Substitutions in a nanobody modelled against an ABM domain-containing protein

The target was an ABM domain-containing protein from Gammaproteobacteria.

Target sequence: MIIVKGSFPIKEDEQPDALALVQALASASRGERGCLAYEVYLQADAPRVIMVWQQWSNLDALEIHFGSEHVGAFLDAIPDMIDGDVTSARFDVSSMDGDPIVEEVGEIVPMVLADNIILH

Starting nanobody, numbered sequentially along the chain: QVKLEESGGGLVQAGGSLRLSCAASERSPIRLTTAWFRQAPGAEREFVAVIPWLDGRTYYADSVKGRFTISRDNAKVTVYLQMNNLKREDTAVYFCAVPLGFSITTNPEYYDYWGQGTQVTVSS

Modelled complex:
Amino acid sequence: MIIVKGSFPIKEDEQPDALALVQALASASRGERGCLAYEVYLQADAPRVIMVWQQWSNLDALEIHFGSEHVGAFLDAIPDMIDGDVTSARFDVSSMDGDPIVEEVGEIVPMVLADNIILH
Amino acid sequence: QVKLEESGGGLVQAGGSLRLSCAASERSPIRLTTAWFRQAPGAEREFVAVIPWLDGRTYYADSVKGRFTISRDNAKVTVYLQMNNLKREDTAVYFCAVPLGFSITTNPEYYDYWGQGTQVTVSS
């Protein structure tokens, strides 16, 4: 499983339009095979910063995502709205090959579900 | 699947110039962040330059700043590395790389697609 976190600092006067673009991207991405989650957040202390939290089943699904028409449309529309550094973090959950101890997702995996997965 | 192909390497005299090219064979994901790395024999792979998908924010290693220029040809979706005033210490295999994401980083571990590399040899 692959987790991706992205942060997009937006020009103050562009924030509503940028949020609409990110929500359109998220909506289209949720329909993709292997997209397990695609969530949009605002930074509580700086709501001009839009955060995206993504979960993908494998690397092939993520590759297809970045080749998609809706990612292309997003990349064409968003650059003029950016005000600051775009950051992205990717976490590979490769130690989940029957091991529930990986906590690289940026939050605690539900331990009850992890135990059930292990026990089969 | 994304495939990257470097070209333009070769033998050049010190003080000379070369232009490297990085082309994607499919899907044109090159509009994402693209970086150049290099590896000399017996050394670890080191960062050279990056052009983010934002186009206005190129980054260079201190050792090449002012001599190397990274650029993108939007007509062909090719990334270039113009290398001027080449020095013997620039001798290496040069790799282009693309991450699956929006990261701008000097750390090669965040890059998912790599070309096979092109040899640059600076003589004298």
């Amino acid at each position: 499983m692959i987790i991706v976190k992205g942060s997009f600092p937006i020009k103050e006067d562009e924030q509503p339009d940028a949020l609409a673009l990110v929500q359109a991207l998220a909506s289209a991405s949720r329909g993709e095979r292997g997209c397990l989650a695609y969530e949009v957040y605002l930074q509580a202390d700086a709501p001009r910063v839009i955060m995206v939290w993504q979960q993908w089943s494998n690397l092939d699904a993520l590759e297809i995502h970045f080749g998609s028409e809706h990612v292309g449309a997003f990349l064409d529309a968003i650059p003029d709205m950016i005000d600051g550094d775009v950051t992205s973090a990717r976490f590979d959950v490769s130690s989940m090959d029957g091991d529930p101890i990986v906590e690289e997702v940026g939050e605690i995996v539900p331990m009850v579900l992890a135990d059930n997965i292990i026990l089969h | 699947q994304v495939k990257l192909e470097e070209s333009g390497g070769g033998l050049v005299q010190a003080g000379g110039s070369l232009r490297l090219s990085c082309a994607a064979s499919e899907r044109s994901p090159i509009r994402l962040t693209t970086a150049w790395f290099r590896q000399a024999p017996g050394a670890e792979r080191e960062f050279v330059a990056v052009i983010p998908w934002l186009d206005g924010r190129t980054y260079y290693a201190d050792s090449v700043k002012g001599r190397f220029t990274i650029s993108r040809d939007n007509a062909k979706v090719t990334v270039y590395l113009q290398m001027n005033n080449l020095k013997r210490e620039d001798t290496a295999v040069y790799f282009c790389a693309v991450p699956l994401g929006f990261s701008i980083t000097t750390n090669p571990e965040y890059y998912d697609y790599w070309g096979q590399g092109t040899q640059v040899t600076v003589s004298s």

All structures and binding outcomes described here were predicted computationally, and none was measured.

Trial 1 combined R57Y and L100R. The binder's Arg57, in CDR2, had only grazed the target's Gly84 and Asp85, while Leu100, in CDR3, had packed against the target's helical Leu59, Leu62, Glu63 and Phe66. With these substitutions, predicted affinity fell steeply below that of the starting design. No reliable pose emerged. Placing a charge on a largely hydrophobic patch was a plausible cause, although the two effects were not separated.

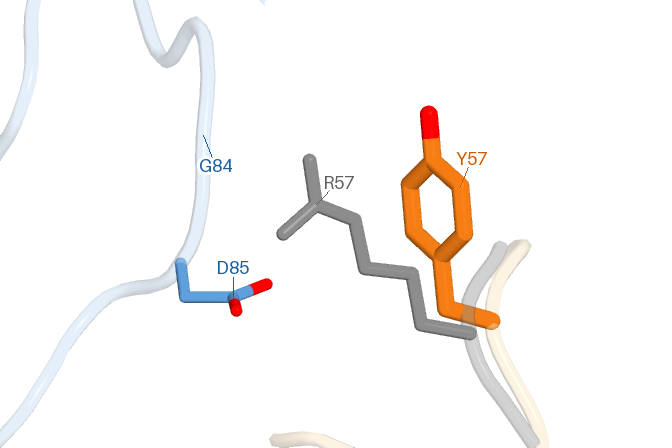
R57Y with the variant laid onto the earlier pose, showing the old side chain in gray, the new in orange and target Gly84 and Asp85 in blue. Here and below, any dashes link polar atoms that lie close in one sampled model; the discussion ignores those that don't recur across predictions.

Trial 2 made S28N in CDR1, where Ser28 had no steady contact with the target. As a result, predicted affinity was gained, and the variant became the incumbent. Asn28 also lacked a steady contact, but the pose shifted: the binder's Val2 packed against target Glu63, and its Arg27 formed salt bridges with target Asp60 and Glu63. The benefit appeared indirect at this stage, perhaps arising from a change in loop shape.

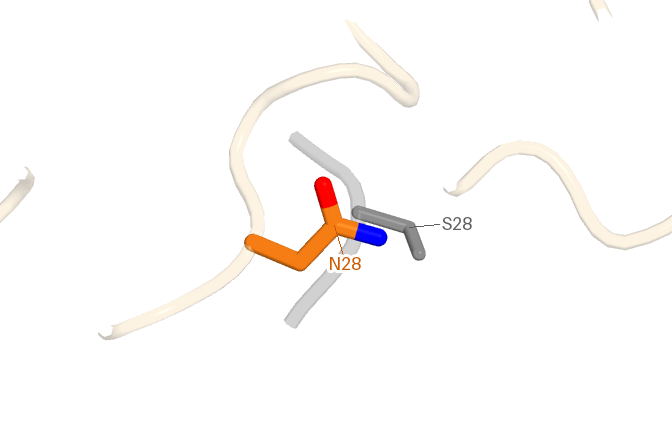
S28N, with no target residue near enough to be drawn.

Trial 3 introduced S103A in CDR3, where Ser103 had hydrogen-bonded to the backbone of Ser88 in a target strand. Given this substitution, the binder was expected to bind less well than the incumbent. It could not be placed with confidence. Alanine lacks the hydroxyl, which probably helped hold CDR3 against the strand.

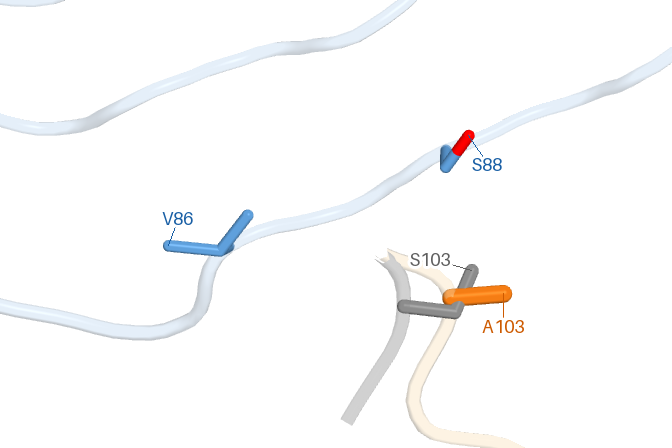
S103A beside target Val86 and Ser88.

Trial 4 paired P52N and L54V in CDR2. Pro52 had made no lasting contact, and Leu54 had rested on the target's Pro79 and Ile82. Predicted affinity rose sharply, and both substitutions entered the incumbent. In a shifted pose, Asn52 hydrogen-bonded to the backbone of target Val86, and Val54 added Val86 to its packing partners. The binder's Asp55 also packed on Val86 and bonded to its backbone, despite nearing the like charge of target Asp85. Some CDR1 contacts were lost, including Arg27's salt bridge with target Asp60. Closer engagement of the Val86 loop probably explained the gain, but neither substitution could be credited alone.

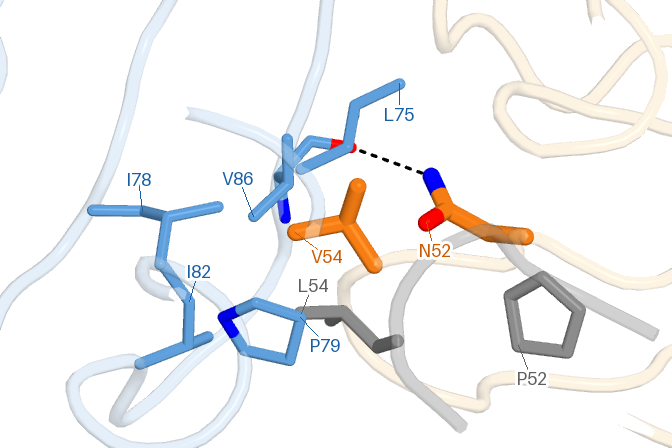
P52N and L54V with target Leu75, Ile78, Pro79, Ile82 and Val86.

Trial 5 combined N52V and F102H. Asn52 had bonded to the target's Val86 backbone. Phe102, in CDR3, had packed against target Phe8, Leu75, Val86 and Ser88 and made a backbone hydrogen bond to Ser88. A great deal of predicted affinity was lost, and no dependable pose remained. Valine has no side-chain hydrogen-bonding group, and histidine is smaller and more polar than phenylalanine, so either could have been responsible.

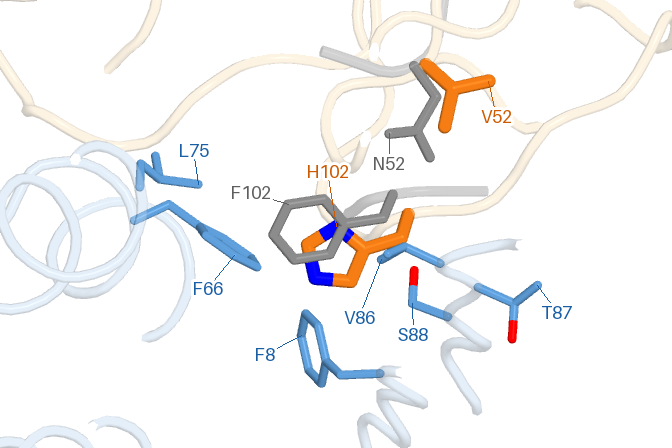
N52V and F102H, with the variant laid onto the earlier pose, near target Phe8, Phe66, Leu75, Val86, Thr87 and Ser88.

Trial 6 made R57Y alone. In the incumbent, Arg57 now packed against target Asp85, formed a salt bridge with it and bonded to the Val86 backbone. The variant was predicted to bind less well. Tyr57 instead lay against His120 at the target's C-terminus, the binder's Asp55, Tyr59 and Tyr110 also met that tail, and Asn52 lost its bond to target Val86. The new contacts apparently did not compensate for removing a positive charge beside Asp85.

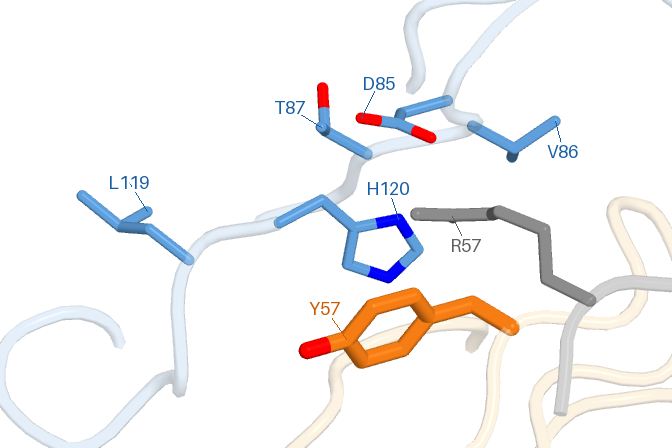
R57Y with target Asp85, Val86, Thr87, Leu119 and His120.

Trial 7 introduced Y113L in CDR3, where Tyr113 had both packed against and hydrogen-bonded to target Glu63. Modelled affinity dropped steeply. The complex had no reliable pose, suggesting that hydrophobic bulk alone could not replace a ring carrying a hydroxyl for the glutamate.

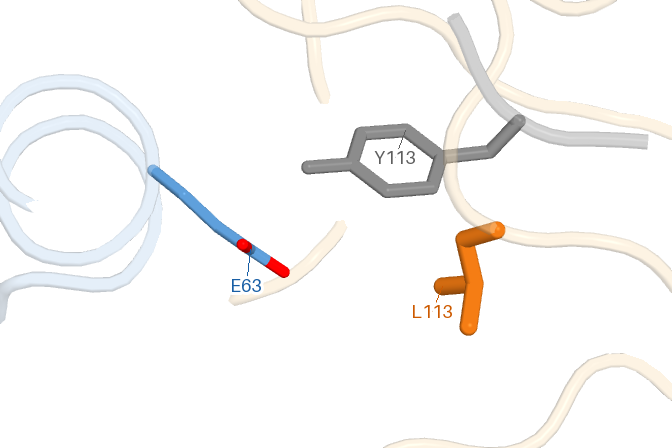
Y113L beside target Glu63.

Trial 8 made R27H in CDR1, where Arg27 no longer had a steady target contact. Predicted affinity was neither appreciably gained nor lost, and the incumbent was retained. His27 likewise made no lasting contact, consistent with a position that contributed little in this pose.

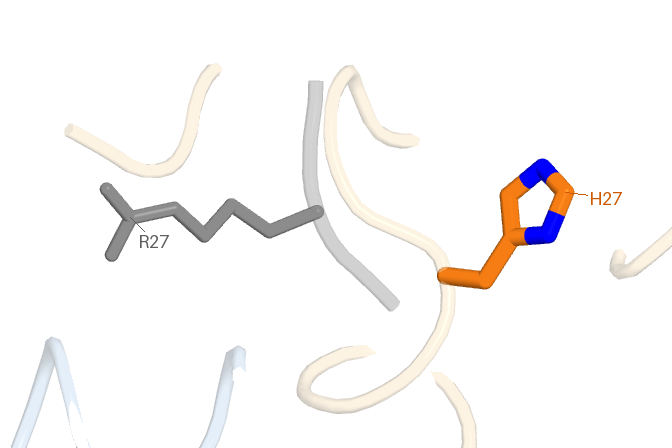
R27H, with the old binder laid onto the new pose and no target residue near enough to be drawn.

Trial 9 tested N52T, replacing the asparagine that bonded to the target's Val86 backbone. The resulting binder was expected to bind far less well. Thr52 made no steady contact and the pose shifted. The binder's Trp53 gained packing against target Phe8, Ile78 and Pro79, but Asp55 lost its own bond to Val86. Polarity alone seemed insufficient here: threonine is short and, like valine, branched near the backbone, and it probably lacked the reach of the asparagine amide.

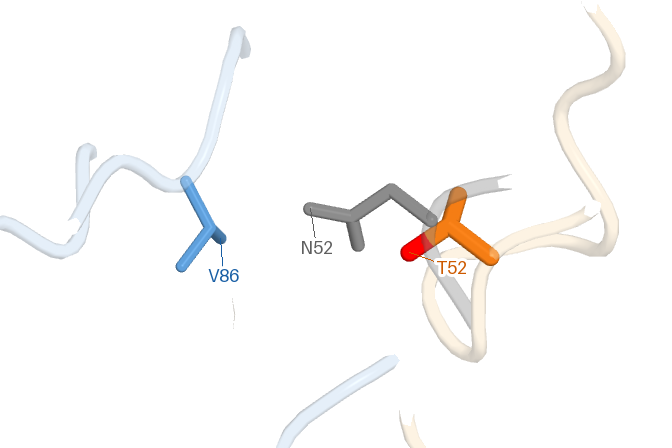
N52T beside target Val86.

Trial 10 made L100I, where Leu100 had packed against target Leu59, Leu62, Glu63 and Phe66. With this substitution, predicted affinity fell. Ile100 kept the same partners and added a backbone hydrogen bond to target Arg90. However, the binder's Phe102 and Ser103 lost their backbone bonds to target Ser88, and Asn52 lost its bond to Val86. Moving the branch point closer to the backbone may have disturbed how CDR3 lay along the strand.

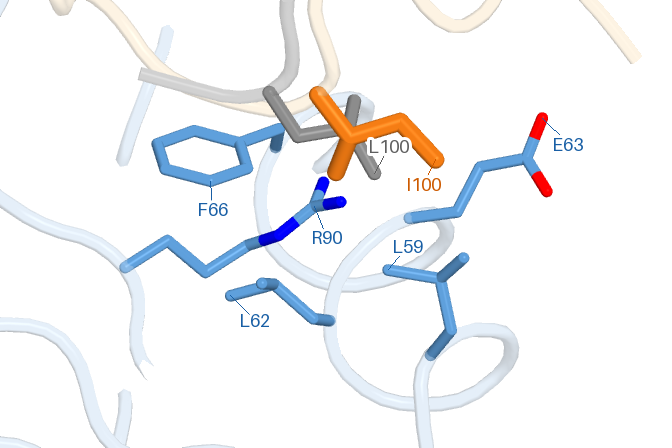
L100I with target Leu59, Leu62, Glu63, Phe66 and Arg90.

Trial 11 introduced Y113G at the tyrosine that packed on and bonded to target Glu63. A large loss of affinity was predicted as a result, with no dependable pose. Glycine and leucine both lacked the ring and the hydroxyl, so the results pointed to a need for tyrosine's chemistry without showing which feature mattered more.

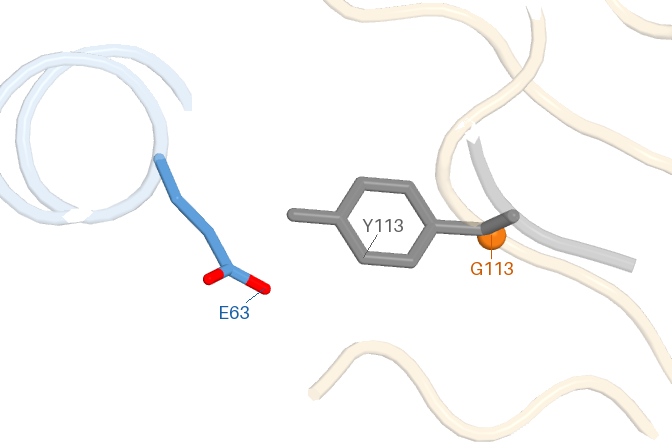
Y113G beside target Glu63.

Trial 12 made P29F in CDR1, where Pro29 had no lasting contact with the target. The variant was expected to bind far better and became the incumbent. Phe29 packed against the target's helical Glu63, Phe66 and Gly67. The binder's Phe102 also gained contact with Phe66, although Ser103 gave up the bond from its own backbone to target Ser88. The ring probably covered previously unused surface, where the absence of a side chain at Gly67 left room for it.

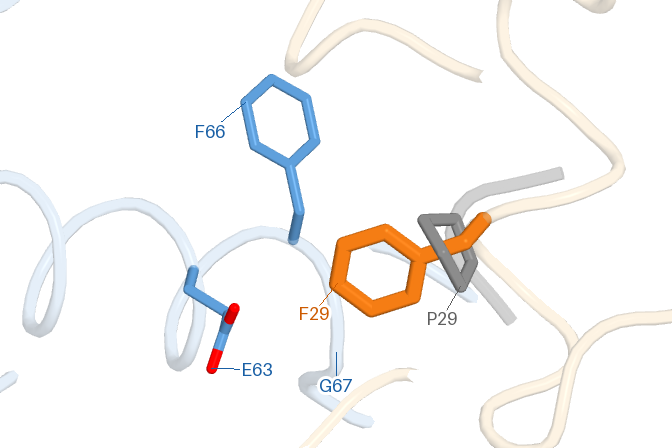
P29F with target Glu63, Phe66 and Gly67.

Trial 13 combined R31Y and F102R. Arg31, in CDR1, had packed on target Leu75 and formed a salt bridge with Asp76. Phe102 had lain among target Phe8, Phe66, Leu75, Val86 and Ser88, with a backbone bond to Ser88. Predicted affinity declined. Tyr31 kept the Leu75 contact and hydrogen-bonded to Asp76, while Arg102 left the hydrophobic pocket and lay against the like-charged target Arg90. CDR3 made new contacts along the strand, but Asn52 lost its bond to Val86. The vacated pocket and charge repulsion were plausible causes, though the lost salt bridge may also have contributed.

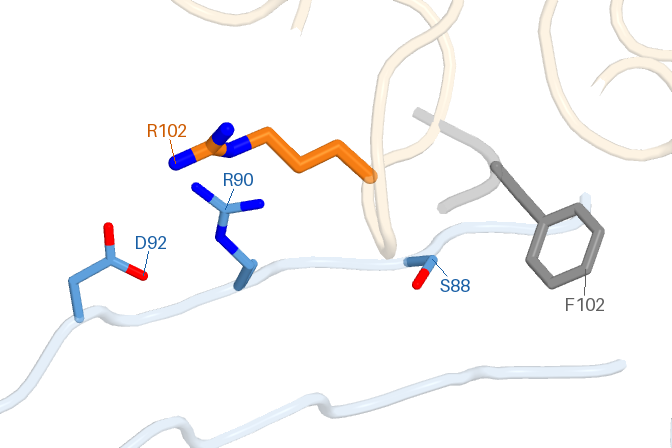
F102R, with the old binder laid onto the new pose, near target Ser88, Arg90 and Asp92.

Trial 14 paired R57S and G101L. Arg57 had engaged target Asp85 and the Val86 backbone, while Gly101, in CDR3, had only brushed target Phe66 and Ser88. Much predicted affinity was lost. Ser57 made no steady contact, and Leu101 packed against target Ala89 and Arg90. The binder's Phe102 exchanged target Leu75 for Phe74, and Asn52 and Val54 lost their contacts with Val86 and Pro79, respectively. Removing the salt bridge probably hurt, as it seemed to with tyrosine, and added bulk may have displaced CDR3, but their shares were unknown.

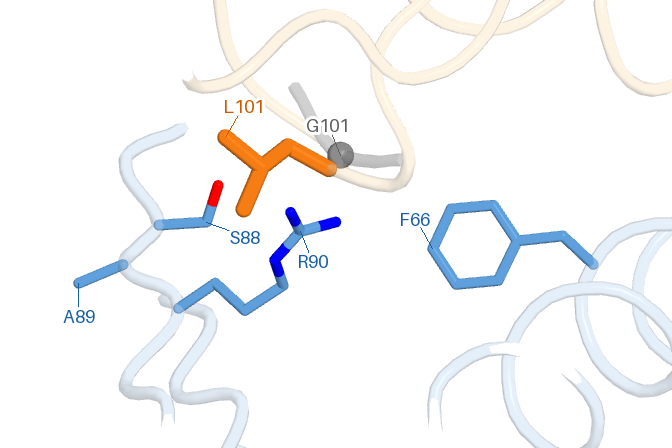
G101L with target Phe66, Ser88, Ala89 and Arg90.

Trial 15 made L32V in CDR1, where Leu32 had packed against target Phe66 and Leu75. The binder was then expected to bind less well. Val32 retained both partners, so its own contacts did not explain the decline. In CDR2, Trp53 replaced Val54 against target Pro79, and Asn52 and Asp55 lost contacts with Val86. The shorter side chain may have changed how the neighbouring loops settled.

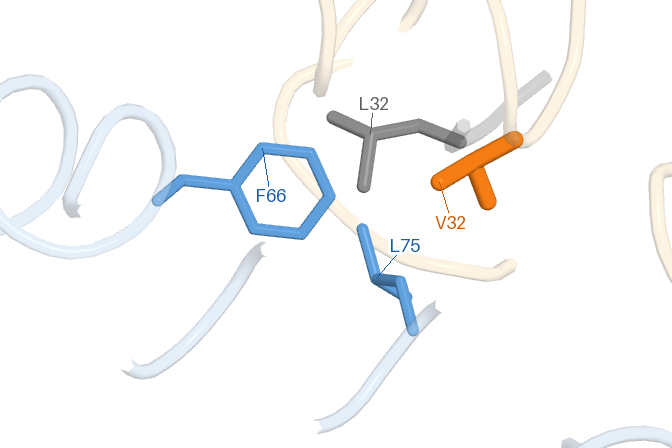
L32V with target Phe66 and Leu75.

Trial 16 introduced D55H in CDR2. Asp55 had packed on target Val86 and bonded to its backbone while lying near the like-charged Asp85. Computed affinity fell. His55 packed against Asp85 and Val86 without that hydrogen bond, and the binder's Arg57 also lost its bond to the Val86 backbone. These bonds were apparently worth more than relief of the charge repulsion.

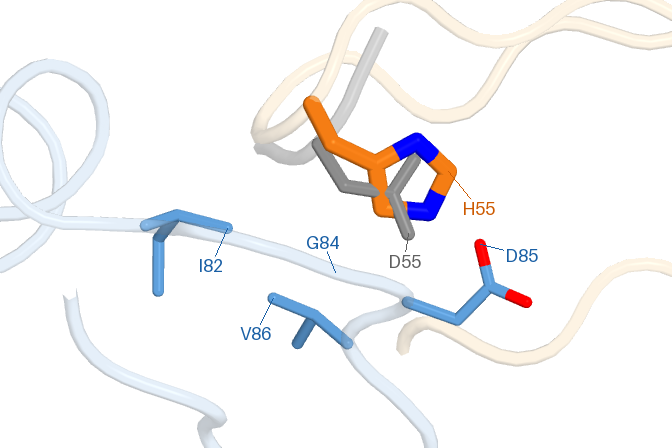
D55H with target Ile82, Gly84, Asp85 and Val86.

Trial 17 made R31T, replacing the arginine that packed on target Leu75 and paired with Asp76. As a result, predicted affinity was greatly reduced. Thr31 touched only Leu75, and the pose shifted: the binder's Trp53 moved against target Leu75, Ile78 and Pro79, while Asn52 and Asp55 lost their bonds to Val86. Unlike arginine and tyrosine, threonine was probably too short to reach Asp76 and help steady the pose.

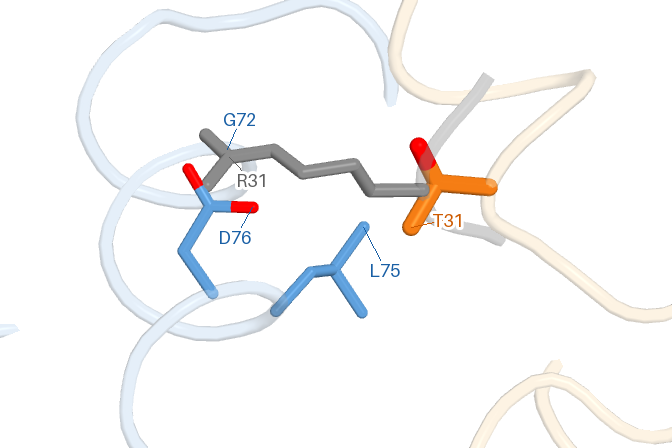
R31T with target Gly72, Leu75 and Asp76.

Trial 18 made N28S, restoring the starting residue. In the incumbent, Asn28 had come to hydrogen-bond to the backbones of target Phe66 and Ser68 and to pack on Leu75. Given serine, the binder was predicted to bind less well. Ser28 only skimmed this surface, and the binder's Leu32 lost contact with target Leu75. The longer amide seemed to have acquired a direct role that serine could not fill.

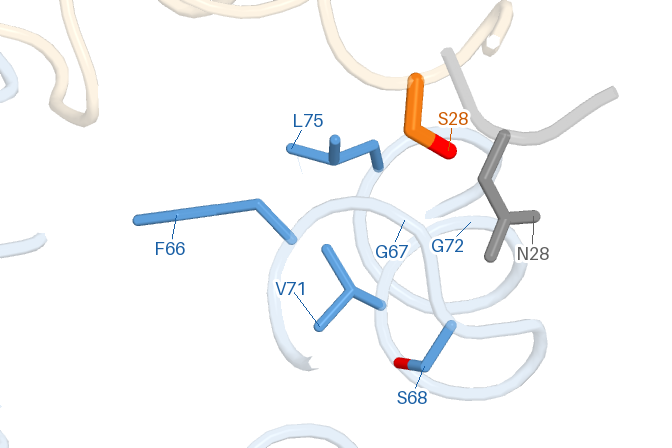
N28S with target Phe66, Gly67, Ser68, Val71, Gly72 and Leu75.

The best design overall was the incumbent from trial 12, carrying S28N, P29F, P52N and L54V. It had a confidently modelled interface and was predicted to bind far better than the starting nanobody.

Final sequence: QVKLEESGGGLVQAGGSLRLSCAASERNFIRLTTAWFRQAPGAEREFVAVINWVDGRTYYADSVKGRFTISRDNAKVTVYLQMNNLKREDTAVYFCAVPLGFSITTNPEYYDYWGQGTQVTVSS

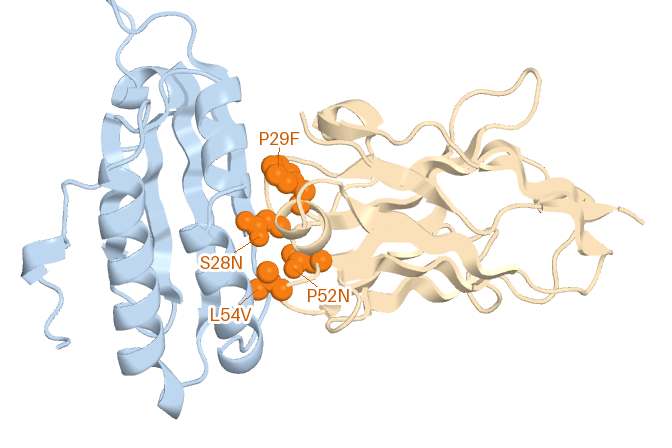
The final complex, with the target in pale blue, the binder in pale orange and the side chains that differ from the start as orange spheres.

Overall, the predictions favored hydrophobic coverage of the target's helices, anchored by polar contacts. In the binder, this meant phenylalanine at 29 over target Phe66 and Gly67, leucine at 32 against Phe66 and Leu75, and leucine at 100 against Leu59, Leu62 and Phe66. Phe102 filled the pocket around target Phe8 and Leu75, and Val54 covered Pro79, Ile82 and Val86, although neither position was varied alone.

Exposed target backbone favored precisely placed hydrogen-bonding groups: the binder's Asn28 at Phe66 and Ser68, its Asn52, Asp55 and Arg57 at Val86, and its Ser103 at Ser88. The target's acidic Asp76, Asp85 and Glu63 were best met by the binder's Arg31, Arg57 and Tyr113, respectively. The binder's Asp112 paired with target Arg90 but was not tested, and position 27 tolerated histidine.

The predictions argued against shortening these polar side chains, removing their bonding groups, or exchanging leucine for valine at 32 or isoleucine at 100. On the weaker evidence of paired substitutions, they also disfavored arginine at 100 or 102, histidine at 102 and bulk at 101. New contacts elsewhere did not compensate in variants that lost hydrogen bonds to the target's Val86 backbone.